# Nanobody mutations against an extradiol dioxygenase

Target, an extradiol dioxygenase from Gammaproteobacteria: MAICRVDTVSIPVSDQNQALQFYRDVLGFELIRDHAESQQTRWVQLVPKGAETTISLVKPFAGMEAGGIQGLVVQTYDIQSTHQELTGRGVALSEIITMMEGRFATFNDPDGNGWVLIESTGSMLA

Starting nanobody, numbered sequentially like the target: DVQLVESGGGLVQPGGSLRLSCAASESISGISLLAWYRQGPGEQRELVAVIASGDITKYADSVKGRFTISRDNAKNMVYLLMSNLRPEDTAVYYCNRDTKAPWGQGTQVTVSS

All structures and mutation effects here are inferred from computer predictions, not measured.

## Design 1: S32G

Problem: In CDR1, binder S32 lies against target T106 and F107 and hydrogen-bonds to T106 through both side chain and backbone. What does glycine do here?

Solution: Predicted affinity increases, and S32G enters the working design. Only the backbone bond remains, so the hydroxyl seems dispensable; glycine may let the loop settle more easily.

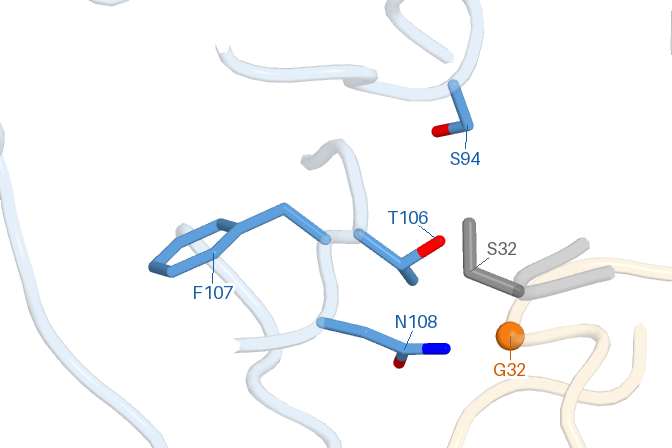
S32G near target T106 and F107, with the old side chain gray, the new one orange and target residues blue. Here and below, any dashes link polar atoms that lie close in one sampled model; the discussion ignores those that don't recur across predictions.

## Design 2: K58L

Problem: Binder K58, in CDR2, rests on target M99 and F104. How does leucine compare?

Solution: The prediction is about level, so K58 stays. Leucine keeps both neighbors and adds target E101 and M124, but binder S53 and K100 each lose a contact, perhaps offsetting the gain.

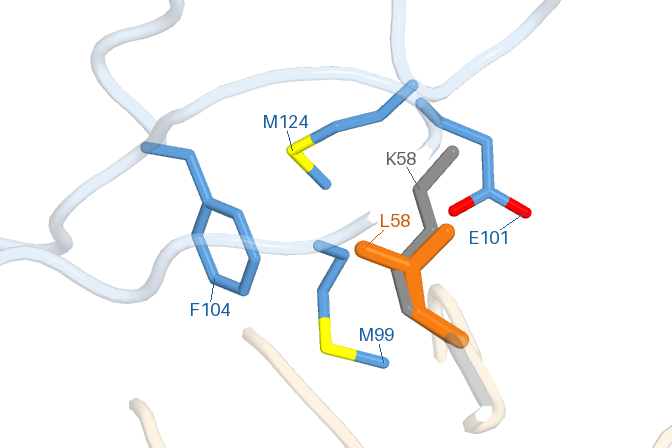
K58L beside target M99, E101, F104 and M124.

## Design 3: T99G

Problem: In CDR3, binder T99 packs against target E95, making side-chain and backbone hydrogen bonds. What follows from removing its side chain?

Solution: Predicted affinity hardly changes, and T99 is retained. Glycine only grazes E95, but binder D98 gains a backbone bond to it and binder K100 shifts its bond to target L93. This rearrangement may compensate.

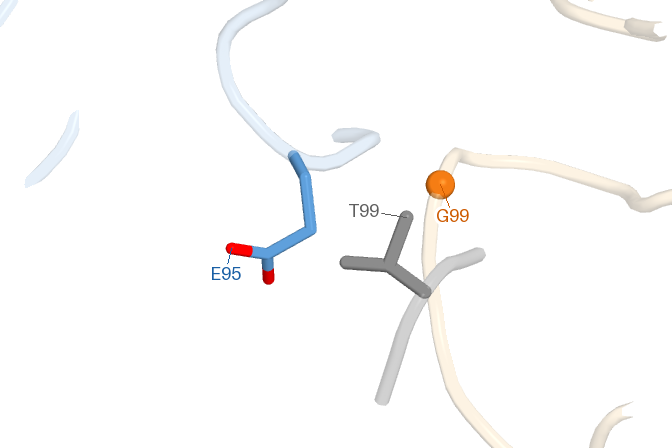
T99G near target E95, with the old binder overlaid on the new pose.

## Design 4: V50L

Problem: Binder V50, in CDR2, touches target F104. What does leucine's extra carbon do?

Solution: The mutation is computed to be strongly unfavorable, leaving no reliable pose. Although leucine is also hydrophobic, its longer reach may crowd this spot.

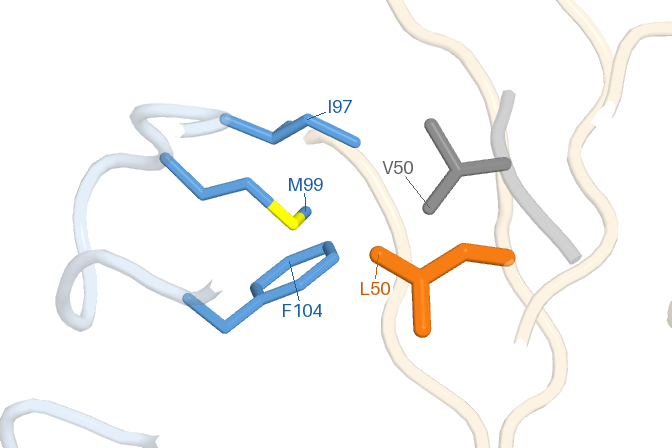
V50L beside target I97, M99 and F104.

## Design 5: A52Y

Problem: Binder A52, in CDR2, only brushes target F104, T106 and V116. How does tyrosine fare?

Solution: It comes out far behind in the prediction, and the binder cannot be placed confidently. The rigid ring and its hydroxyl probably exceed the available space.

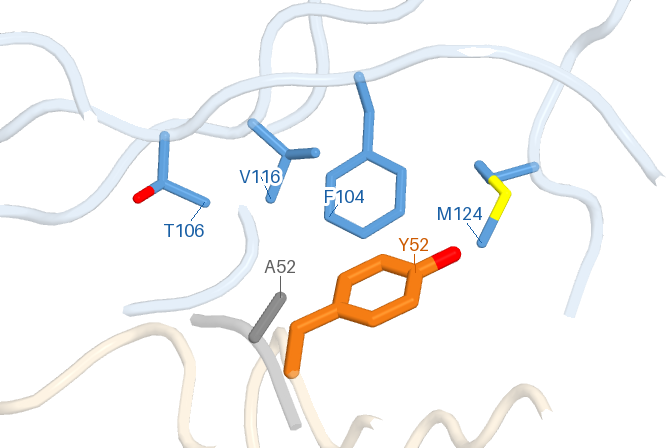
A52Y among target F104, T106, V116 and M124.

## Design 6: V50I and T99Q

Problem: Binder V50 contacts target F104, while binder T99 bonds to target E95. What happens with isoleucine and glutamine, respectively?

Solution: Predicted affinity decreases sharply, and the pose becomes uncertain. Both side chains grow, so crowding is plausible at either site.

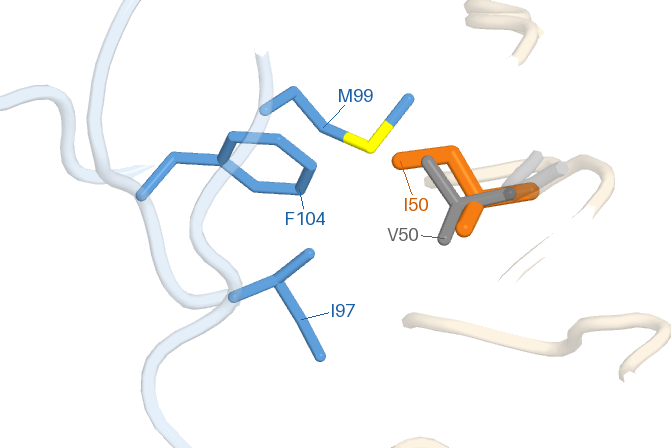
V50I with target I97, M99 and F104.

## Design 7: T99Y

Problem: What if tyrosine replaces binder T99 against target E95?

Solution: This design is far inferior by the score and lacks a dependable pose. Since glycine is tolerated, added bulk is a likelier cause than the loss of threonine's bonds.

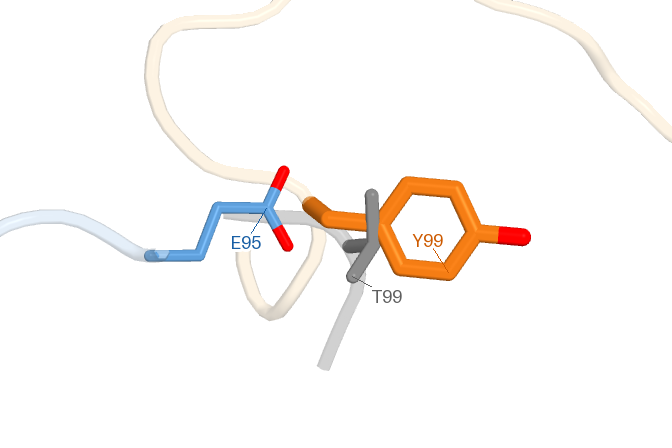
T99Y next to target E95.

## Design 8: S53A and D98Y

Problem: Binder S53, in CDR2, hydrogen-bonds to target Q70 and the backbones of G71 and G114. Binder D98 sits near the like-charged target E95. What do alanine at 53 and tyrosine at 98 bring?

Solution: The pair is computed to be highly unfavorable, with no trustworthy pose. Losing serine's hydroxyl or adding a ring may outweigh any relief from repulsion.

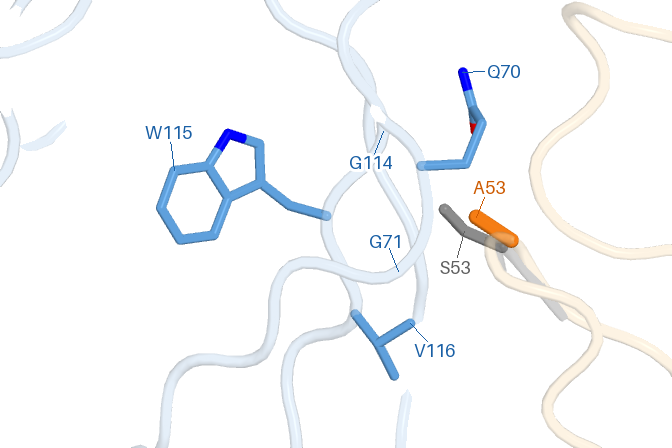
S53A near target Q70, G71 and G114, with the variant overlaid on the earlier design's pose.

## Design 9: T99E and K100S

Problem: Binder T99 and K100 both make backbone hydrogen bonds to target E95. How do glutamate at 99 and serine at 100 behave?

Solution: They come out far behind in the prediction. Binder E99 keeps its backbone bond but puts negative charge beside E95, while S100 makes no lasting contact. Repulsion and the lost lysine may both contribute, despite a new bond from binder Y37 to E95.

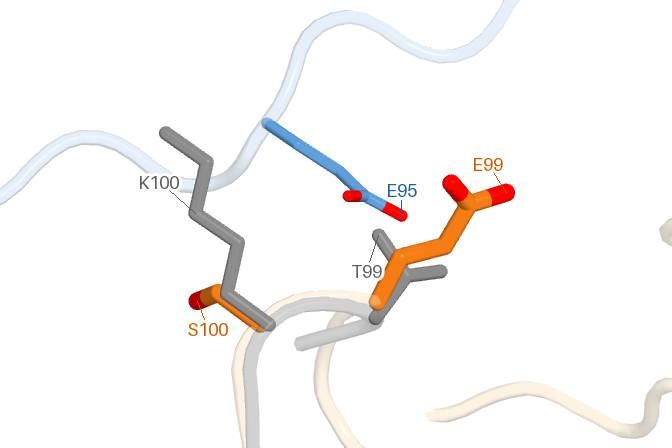
T99E and K100S around target E95.

## Design 10: A52L and K58F

Problem: Binder A52 hardly reaches target F104, T106 and V116, and binder K58 lies on target M99 and F104. What results from leucine at 52 and phenylalanine at 58?

Solution: Predicted affinity increases, and both join the working design. L52 packs against all three neighbors, apparently fitting where tyrosine does not. F58 covers target M99, E101 and F104, while binder L33 loses touch with F104. Fuller hydrophobic packing probably helps, but neither mutation is tested alone.

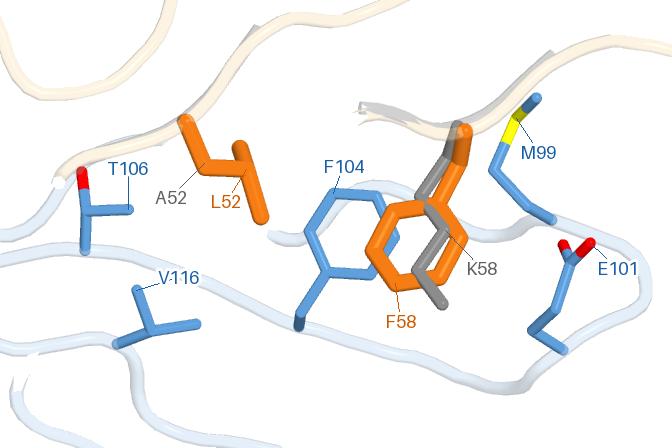
A52L and K58F against target M99, E101, F104, T106 and V116.

## Design 11: G32H and S53G

Problem: Binder G32 now only skims target T106, and binder S53 bonds to target Q70, G71 and G114. What do histidine at 32 and glycine at 53 do?

Solution: The design is markedly inferior by the score, with no well-defined pose. Histidine could crowd CDR1, or the missing hydroxyl could loosen CDR2.

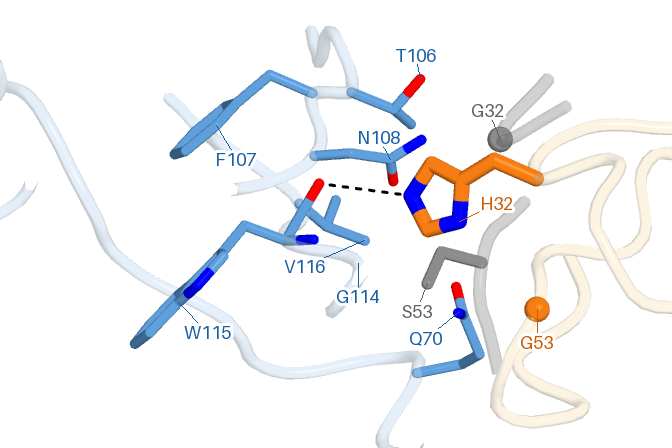
G32H and S53G near target Q70, T106, F107 and G114.

## Design 12: L33F

Problem: Binder L33, in CDR1, nestles against target S94 and I97. How does an aromatic ring compare?

Solution: Predicted affinity decreases steeply. Phenylalanine touches the same two residues, so the contacts do not explain the drop.

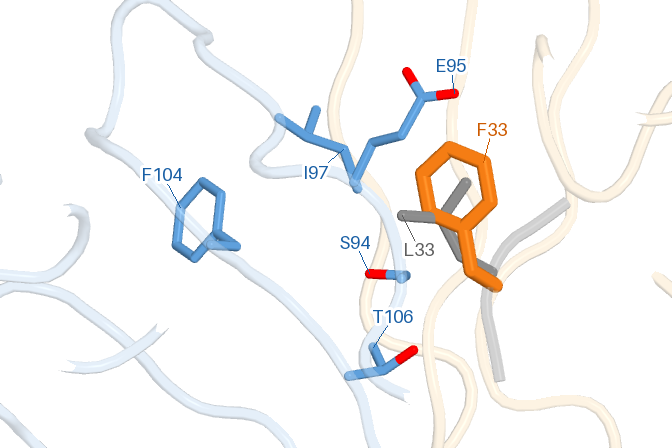
L33F beside target S94 and I97.

## Design 13: V50I and T99N

Problem: Binder V50 still meets target F104, and binder T99 meets target E95. What happens when isoleucine at 50 is paired with asparagine at 99?

Solution: The pair comes out far behind in the prediction, without a credible pose. V50I is shared with design 6 and resembles V50L, which makes it suspect, though asparagine may also contribute.

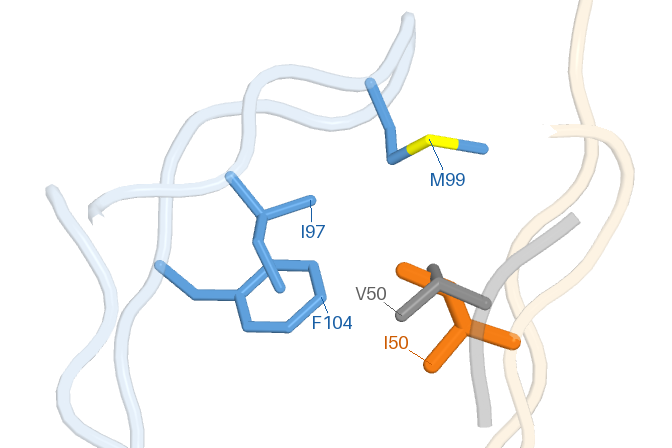
V50I near target I97, M99 and F104.

## Design 14: T99S

Problem: Binder T99 offers target E95 a hydroxyl and a methyl group. What changes with serine, which lacks the methyl?

Solution: The two are roughly tied by the score, and threonine stays. Serine preserves both hydrogen bonds but loses the packing, suggesting that the methyl matters little.

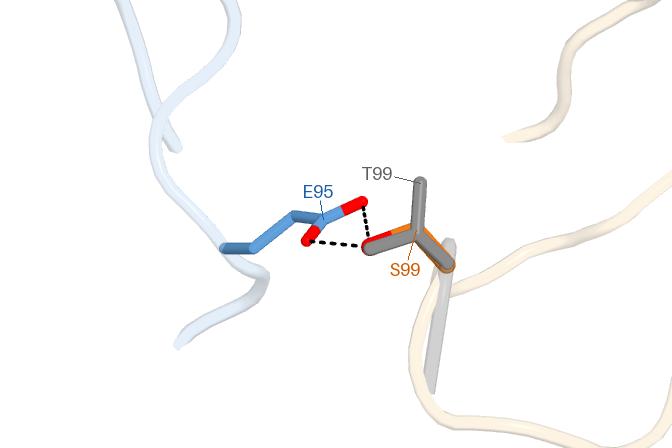
T99S beside target E95.

## Design 15: G30K and Y59V

Problem: Binder G30, in CDR1, makes a backbone hydrogen bond to target N108. Binder Y59, in CDR2, lightly touches target M99 and E101. What do lysine at 30 and valine at 59 offer?

Solution: The pair is computed to be favorable and enters the working design. K30 keeps the N108 bond, adds bonds to the backbones of target G67 and D111, and leans on G112. V59 only grazes target M99. Lysine's long reach and amino group suit backbone carbonyls, but its contribution cannot be separated from valine's.

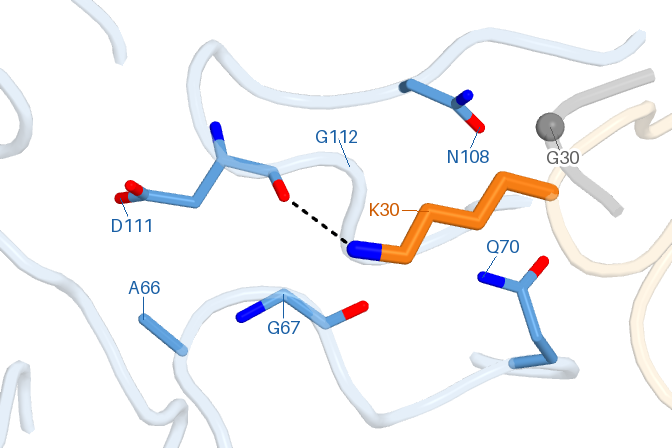
G30K among target G67, N108, D111 and G112.

## Design 16: L33D and V59T

Problem: Binder L33 packs against target S94 and I97, while binder V59 just reaches target M99. How do aspartate at 33 and threonine at 59 fare?

Solution: Predicted affinity decreases greatly, and no clear pose emerges. A charge against nonpolar I97 is a plausible cause, though V59T may share responsibility.

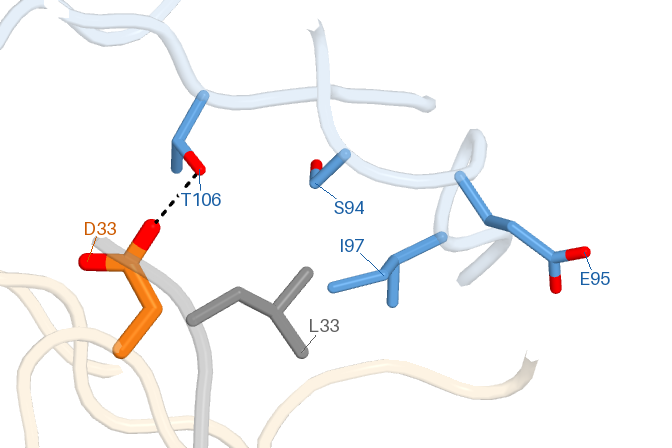
L33D near target S94, E95, I97 and T106.

## What this target wants from a binder

The best overall is design 15, which carries G30K, S32G, A52L, K58F and Y59V and comes out far ahead of the start in the prediction.

Its sequence: DVQLVESGGGLVQPGGSLRLSCAASESISKIGLLAWYRQGPGEQRELVAVILSGDITFVADSVKGRFTISRDNAKNMVYLLMSNLRPEDTAVYYCNRDTKAPWGQGTQVTVSS

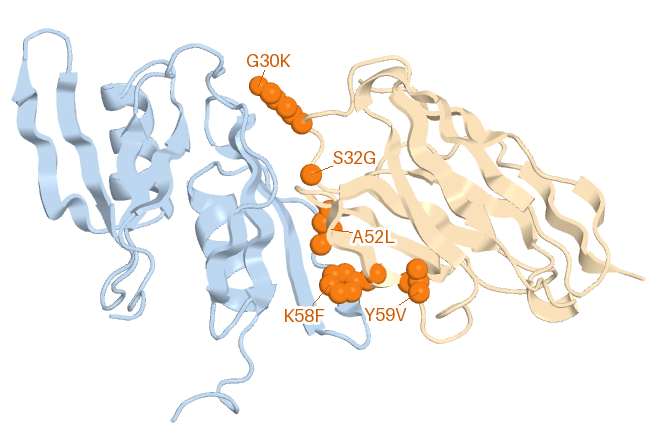
The whole final complex, with the target pale blue, the binder pale orange and side chains that differ from the start as orange spheres.

The predictions favor well-fitted hydrophobic side chains over target I97, M99, F104 and V116: binder L33, L47, L52 and F58, with valine kept at 50. Around this patch they favor polar partners, with binder K30 reaching the backbones of target G67 and D111, and binder S53 bonding to target Q70, G71 and G114. Framework K64 adds a salt bridge to target E101. Support for K30, L52, S53 and F58 comes from paired mutations.

Small residues are favored at binder 32, where glycine does best of those tried, and at 99, where threonine, serine and glycine are comparable. The predictions argue against aromatic rings at binder 33, 52 and 99 and against enlarging V50. Less certainly, they also discourage removing the S53 hydroxyl or adding negative charge beside target E95 or I97.